# Antibody Fv replacements against a Cytophagales DinB family protein

Target: MNPLEGIIKTLTDTYQGKPWHGPSVKQVLSQITPEMANHRIGTGHSIIELVLHMVAWRNFVIHKLQGDEAFDVSEADNFPPSTTWQTALEELEKNQAALLGALRAWDMEKLENPVPPRNYSYYKLLHGIVHHDLYHLGQIVMITKQF

Starting Fv (heavy chain HC and light chain LC, each numbered sequentially): VH: DVQLQESGPSLVKPSQTLSLTCSVTGDSIKSKAWSWIRKFPGNRLEYMGYVAKDGYSEYNPSLKSRISITRDTSKNQYYLDLNSVTTEDTATYYCANYNFDYWGQGTLVTVSA VL: DIVLTQSPATLSVTPGNSVSLSCRASQSSRYSVHWYQQKSHESPRLLIKFNKTRVSGIPSRFSGSGSGTDFTLSINSVETEDFGMYFCQQGDVSERTFGGGTKLEIK

In silico complex, binder last:
Amino acid sequence: MNPLEGIIKTLTDTYQGKPWHGPSVKQVLSQITPEMANHRIGTGHSIIELVLHMVAWRNFVIHKLQGDEAFDVSEADNFPPSTTWQTALEELEKNQAALLGALRAWDMEKLENPVPPRNYSYYKLLHGIVHHDLYHLGQIVMITKQF
Amino acid sequence: DVQLQESGPSLVKPSQTLSLTCSVTGDSIKSKAWSWIRKFPGNRLEYMGYVAKDGYSEYNPSLKSRISITRDTSKNQYYLDLNSVTTEDTATYYCANYNFDYWGQGTLVTVSA
Amino acid sequence: DIVLTQSPATLSVTPGNSVSLSCRASQSSRYSVHWYQQKSHESPRLLIKFNKTRVSGIPSRFSGSGSGTDFTLSINSVETEDFGMYFCQQGDVSERTFGGGTKLEIK
């Protein structure tokens, strides 16, 4: 299995499969009601805001895979304005399909290239976007435990 | 410089399979993705699909039942097969890389009895 | 599916004047718009990628702008070599679509 195939498999398993760590992103999100999704702990973000934040950074990855060297996530787009829970779920699902498509079409010889204009490699970015999902899924699970 | 060149028949009969070849020079096709696009009479462009590494392909849903895009890395070529053509498939066919910054010259294919 | 509507269908201009070509998406998306020029008997040529990034070798009189659903290609001081078809394109993978084109012709 080449490194890119490994990243694609890990991203797929983490999102909707059987990842080593426990429940997948979709499994966790499927148990969340709209009321839970709007809840926040203290000054923290709601589950909806965390999902939209995950989508924003997954979109950053898509742009970089497509060669958009100037694209960045603005301060306003880092935590986008809240929507309905259903809309957030639909955006994440569309984003997952697009991210996998971008990875499958991407030139894997570029894995060790720096991500313009950042100073880290695509290898770090692509593993990092999986880690970023899990980081925020942990926050989401903690919010659900308030119920 | 990357160059793409389409080749194949200029006339195909209805119900037959349209088969085209794209020859790529100046780069290897092995690790990259490569596309087919067509331009109908009246200047409408339609994206047809791509082939990528390990032969992975995805197609425009409107064509999915009758299109195949394949490759031969030993010849540095990739191919379009469009089955069961009708006169509505008359178009200029272009090969291009995935991001459409390199295009072939295009080849007109007429579907006529 | 996102439909790209280009307007006007034909734009007649005297060389030296400036023009703007419109591309409107049927809904907002994460996709950027890319612009292509196709002169008679030539292949399409990429002019602008990612809404506003001019491709190397494209004259500075070409510029792109827009976001959301409304995108514009601007040509400042049109030259005789600029006449031809202009297409916008949006999407990736299976959702890649082209607009219907704008013909830029001499007035």

All structures and effects here are computed, not measured, with each effect coming from a comparison of predicted interfaces.

## Trial 1: HC S31->I, HC Y56->N, LC V93->L

Q: What happens when these replacements enter CDR-H1, CDR-H2 and CDR-L3 of the starting design together?

A: The predicted effect is negative. In the parent, HC S31 grazes target W106, D107 and E109, HC Y56 rests against target R104, and LC V93 covers target G101. The variant cannot be placed reliably, so no single replacement can be blamed.

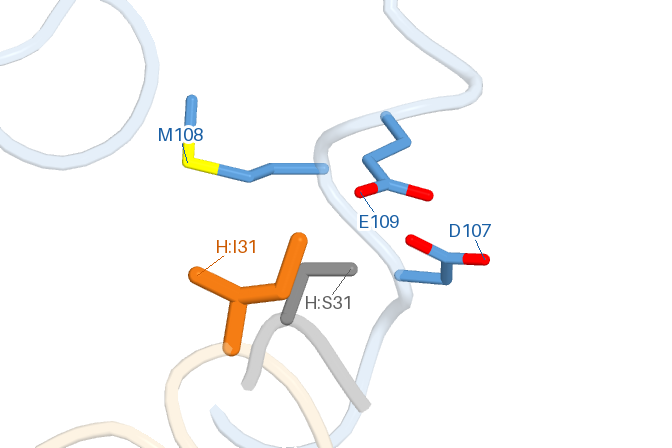
HC S31->I near target D107, M108 and E109, with the old side chain gray, the new one orange and the target blue. Dashes in these pictures mark polar contacts in a single prediction; some don't hold up in repeat predictions, and the text doesn't count them.

## Trial 2: HC S31->T, HC K53->Y

Q: How do threonine in CDR-H1 and tyrosine in CDR-H2 fare?

A: The predicted effect is positive, and this becomes the parent. HC T31 now meets target M108. HC Y53 trades the lysine's hydrogen bonds to the backbone of target R104 and W106 for packing against target L4, E5, I8, R104 and M108, a partly hydrophobic patch that plausibly suits a ring. Salt bridges also form from HC K32 to target D107 and from HC D54 to target R104. The two replacements' contributions cannot be separated.

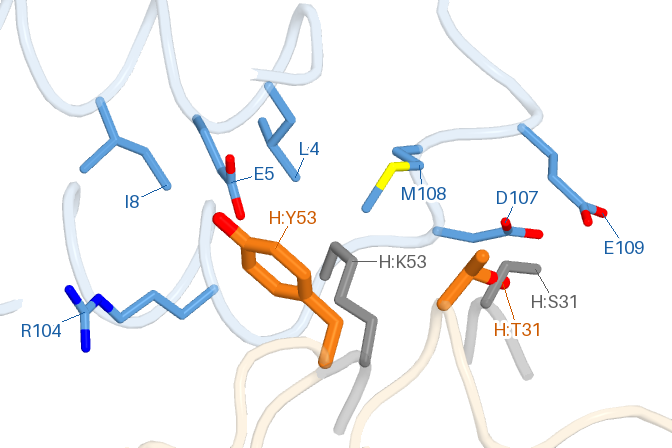
HC K53->Y and HC S31->T with target L4, E5, I8, R104, D107, M108 and E109.

## Trial 3: HC T31->P

Q: What does proline do at this CDR-H1 position?

A: Its predicted effect is strongly negative. HC T31 lies against target M108, whereas the proline variant has no dependable placement. Proline removes a hydroxyl and a backbone NH and restricts the loop, any of which might matter.

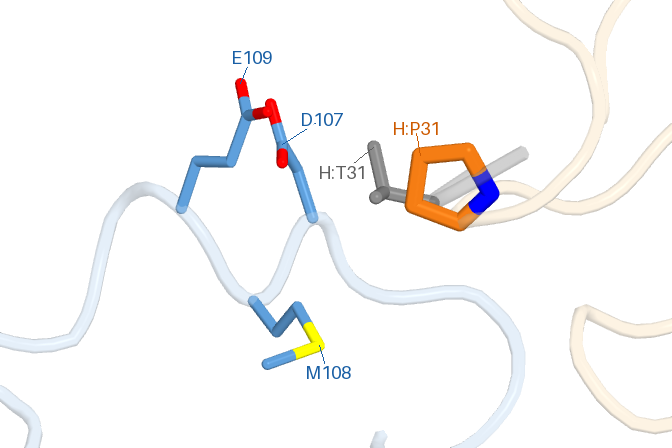
HC T31->P beside target D107, M108 and E109.

## Trial 4: LC V93->P

Q: And proline in CDR-L3?

A: Here the predicted effect is positive, so LC P93 is kept. Valine covered target G101, while proline reaches target I62, A98, G101 and A102. Small helical residues leave a shallow nonpolar surface, which the compact ring probably fits well.

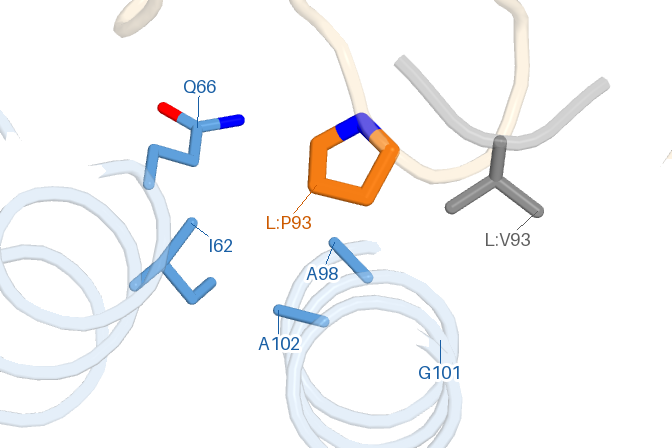
LC V93->P with target I62, Q66, A98, G101 and A102.

## Trial 5: HC K32->G

Q: What follows from removing this CDR-H1 side chain?

A: The predicted effect is positive, giving a new parent. Lysine lay against target D107, and glycine only brushes target R104 and A105. Elsewhere, HC Y98 gains target G101, and LC Y31 hydrogen-bonds to target N59 and leans on target H63. Less bulk or a more flexible loop may let the Fv settle better.

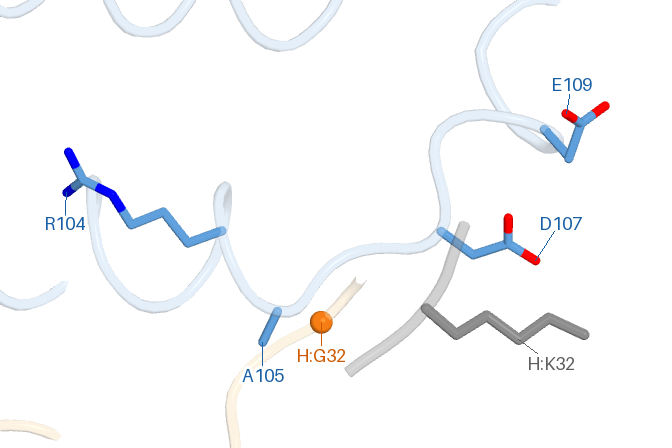
HC K32->G near target R104, A105, D107 and E109.

## Trial 6: HC Y98->N

Q: How does asparagine compare with tyrosine in CDR-H3?

A: The predicted effect is strongly negative. Tyrosine spans target G101 and A105, but asparagine reaches only A105, and LC Y31 loses its contacts with target N59 and H63. A broad ring seems to cover this flat helix face better than a short amide.

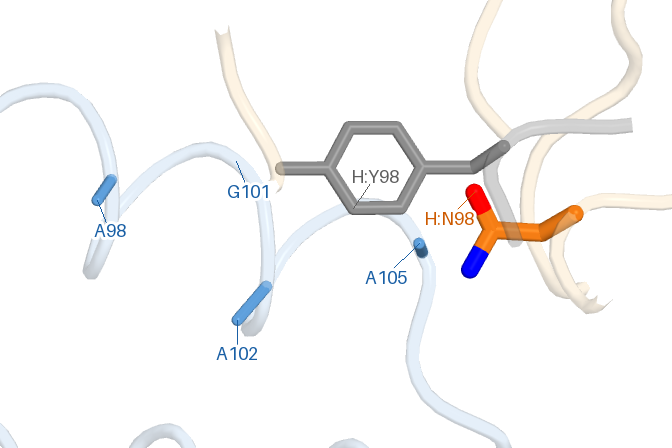
HC Y98->N with target A98, G101, A102 and A105.

## Trial 7: LC G91->N

Q: What does adding an amide to CDR-L3 do?

A: The predicted effect is neutral, and the parent stays. Glycine scarcely meets target Q66, while asparagine makes backbone and side-chain hydrogen bonds to it. These may simply offset the cost of taking polar groups out of water.

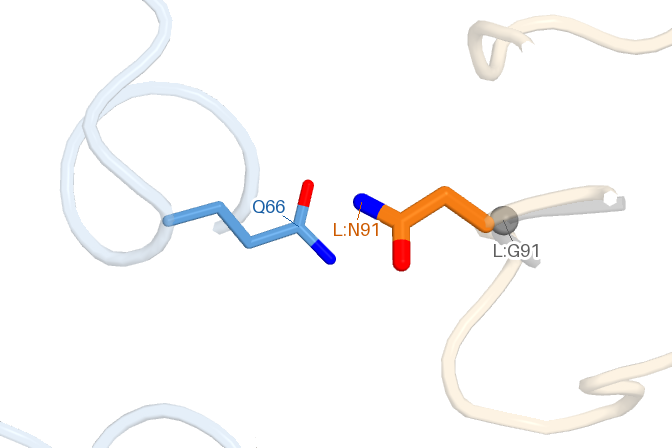
LC G91->N beside target Q66.

## Trial 8: HC Y56->N

Q: How does this CDR-H2 replacement from trial 1 fare alone?

A: Strongly negative is the predicted effect. Tyrosine lies against target R104, which asparagine hardly reaches. Aromatic rings pair well with arginine's flat, charged end, and losing that pairing is the likely cost. It may also have contributed in trial 1.

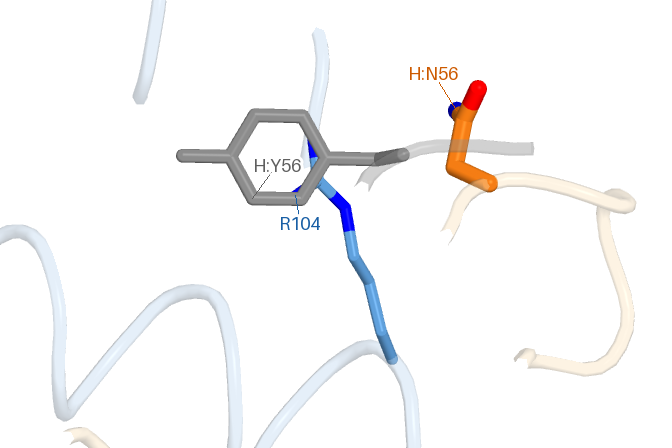
HC Y56->N beside target R104.

## Trial 9: HC G32->N, LC R30->Y, LC P93->V

Q: What comes of changing CDR-H1 and CDR-L1 while restoring valine in CDR-L3?

A: Together they have a strongly negative predicted effect. In the parent, HC G32 skims target R104 and A105, LC R30 touches target N59 and makes a backbone hydrogen bond with target H63, and LC P93 meets target A98. The variant's placement is too uncertain to read contacts from. Two earlier gains are removed at once, but individual costs are unknown.

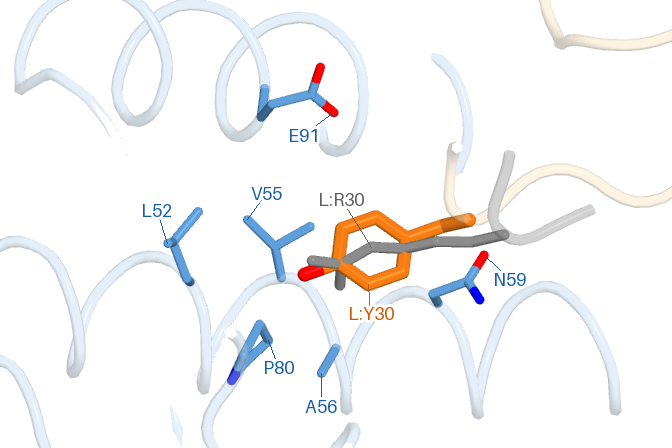
LC R30->Y with target L52, V55, A56, N59, P80 and E91.

## Trial 10: HC Y98->N, LC S94->V

Q: What if the trial 6 replacement is paired with valine in CDR-L3?

A: The predicted effect is negative. HC N98 again gives up target G101. LC S94 touched target K94, whereas valine sits against target A97 and A98. The setback is milder than with HC Y98->N alone, suggesting that valine helps on these alanines.

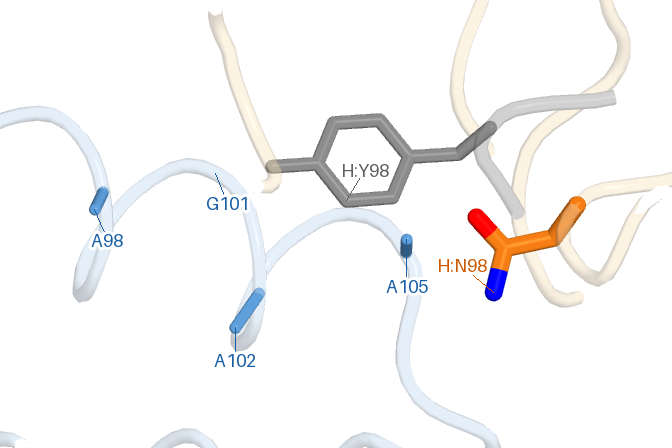
HC Y98->N with target A98, G101, A102 and A105.

## Trial 11: HC Y56->R

Q: How does arginine do at this CDR-H2 position?

A: It has a negative predicted effect. Ring packing against target R104 gives way to two positive charges close together, which probably repel. Target R104 also switches its salt bridge from HC D54 to HC E58. Neither replacement tried here matches tyrosine.

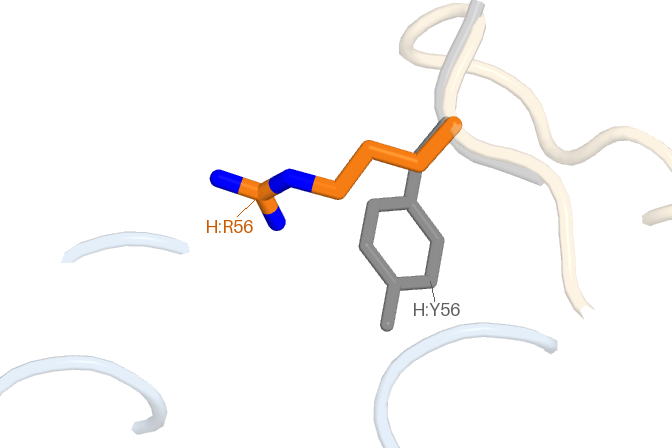
HC Y56->R, with the old binder laid onto the new pose and no target residue close enough to draw.

## Trial 12: LC R30->F

Q: What does phenylalanine bring to CDR-L1?

A: The predicted effect comes out negative. Arginine's contact with target N59 and backbone hydrogen bond with target H63 are exchanged for packing against target V55, A56 and E91. LC Y31 also leaves target N59 and H63. The ring seems to draw the loop away from useful contacts.

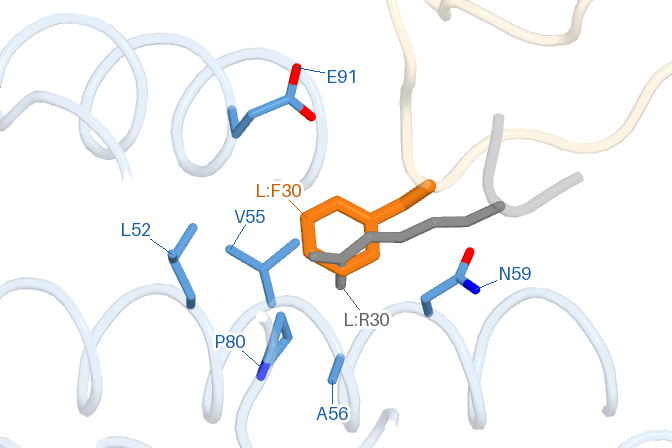
LC R30->F with target L52, V55, A56, N59, P80 and E91.

## Trial 13: HC D54->N, LC R30->Y, LC S32->G

Q: How does an amide in CDR-H2 fare alongside two CDR-L1 replacements?

A: The predicted effect is strongly negative. HC N54 gives up the salt bridge to target R104 and only grazes target E5. LC Y30 keeps arginine's contacts with target N59 and H63, while LC G32 loses serine's faint touch on target D68. LC Y31 also loses its hydrogen bond to target N59. The contacts do not single out a cause.

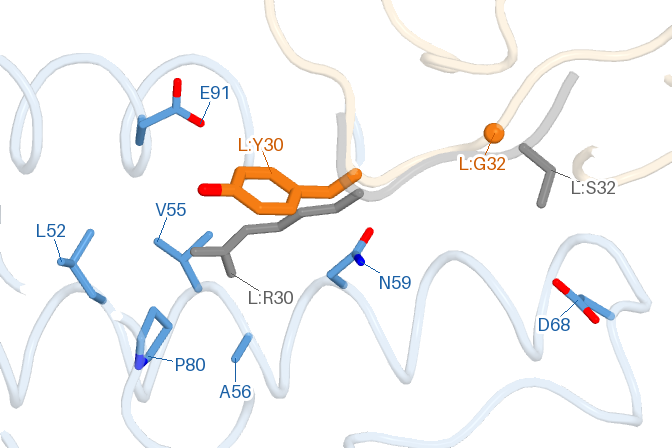
LC R30->Y and LC S32->G with target L52, V55, A56, N59, D68, P80 and E91.

## Trial 14: HC D54->N, LC G91->N, LC S94->V

Q: What if the same CDR-H2 amide accompanies two CDR-L3 replacements?

A: The predicted effect is positive, and all three are kept. HC N54 exchanges the salt bridge to target R104 for a hydrogen bond to target E5. LC N91 makes a backbone hydrogen bond with target Q66, and LC V94 covers target A97 and A98 instead of K94. The pose shifts, bringing HC Y50 onto target A105 while HC Y98 leaves target G101. Trial 10 hints that valine contributes, but the gain belongs to the combination.

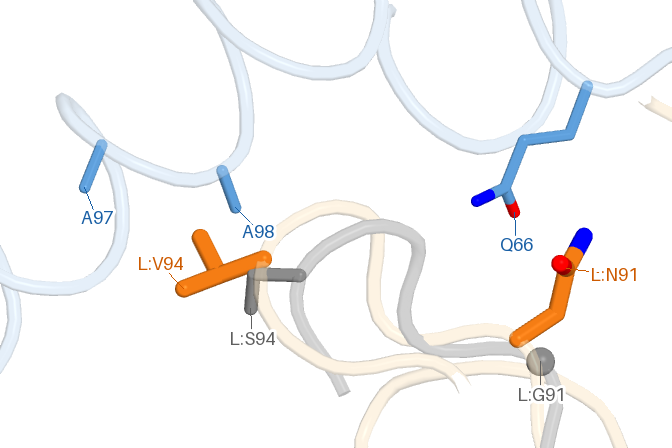
LC S94->V and LC G91->N with target Q66, A97 and A98, the old binder laid onto the new pose.

## The final design and what the target wants

Trial 14 gives the best design, predicted to be far better than the start, with a confidently modelled interface. It carries HC S31->T, K32->G, K53->Y and D54->N, and LC G91->N, V93->P and S94->V.

Final Fv: VH: DVQLQESGPSLVKPSQTLSLTCSVTGDSIKTGAWSWIRKFPGNRLEYMGYVAYNGYSEYNPSLKSRISITRDTSKNQYYLDLNSVTTEDTATYYCANYNFDYWGQGTLVTVSA VL: DIVLTQSPATLSVTPGNSVSLSCRASQSSRYSVHWYQQKSHESPRLLIKFNKTRVSGIPSRFSGSGSGTDFTLSINSVETEDFGMYFCQQNDPVERTFGGGTKLEIK

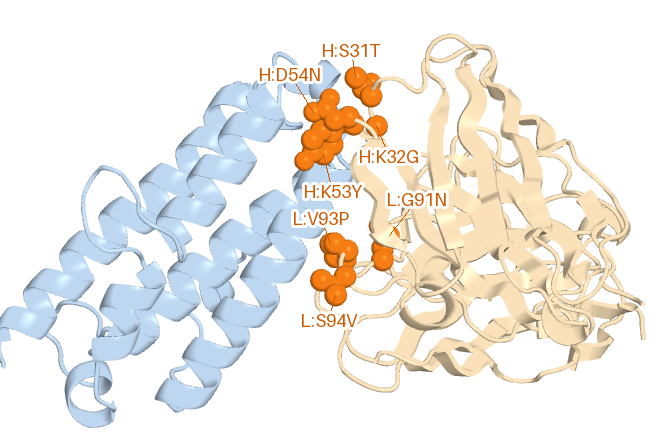
The final complex, with the target pale blue, the binder pale orange and side chains differing from the start as orange spheres.

The predictions favor tyrosines at HC 56, against target R104, and HC 98, against target A105. They favor compact nonpolar residues, LC P93 and V94, over target I62, A97, A98, G101 and A102, and glycine at HC 32. LC R30 is preferred too, ending with a backbone hydrogen bond to target H63 and a salt bridge to target E91.

Support for HC T31 near target D107, HC Y53 and N54 near target E5, and LC N91 near target Q66 comes only from combinations. LC F50, against target Q66, G67 and D68, is never varied.

The predictions argue against asparagine at HC 56 or 98, arginine facing target R104, proline at HC 31 and phenylalanine at LC 30.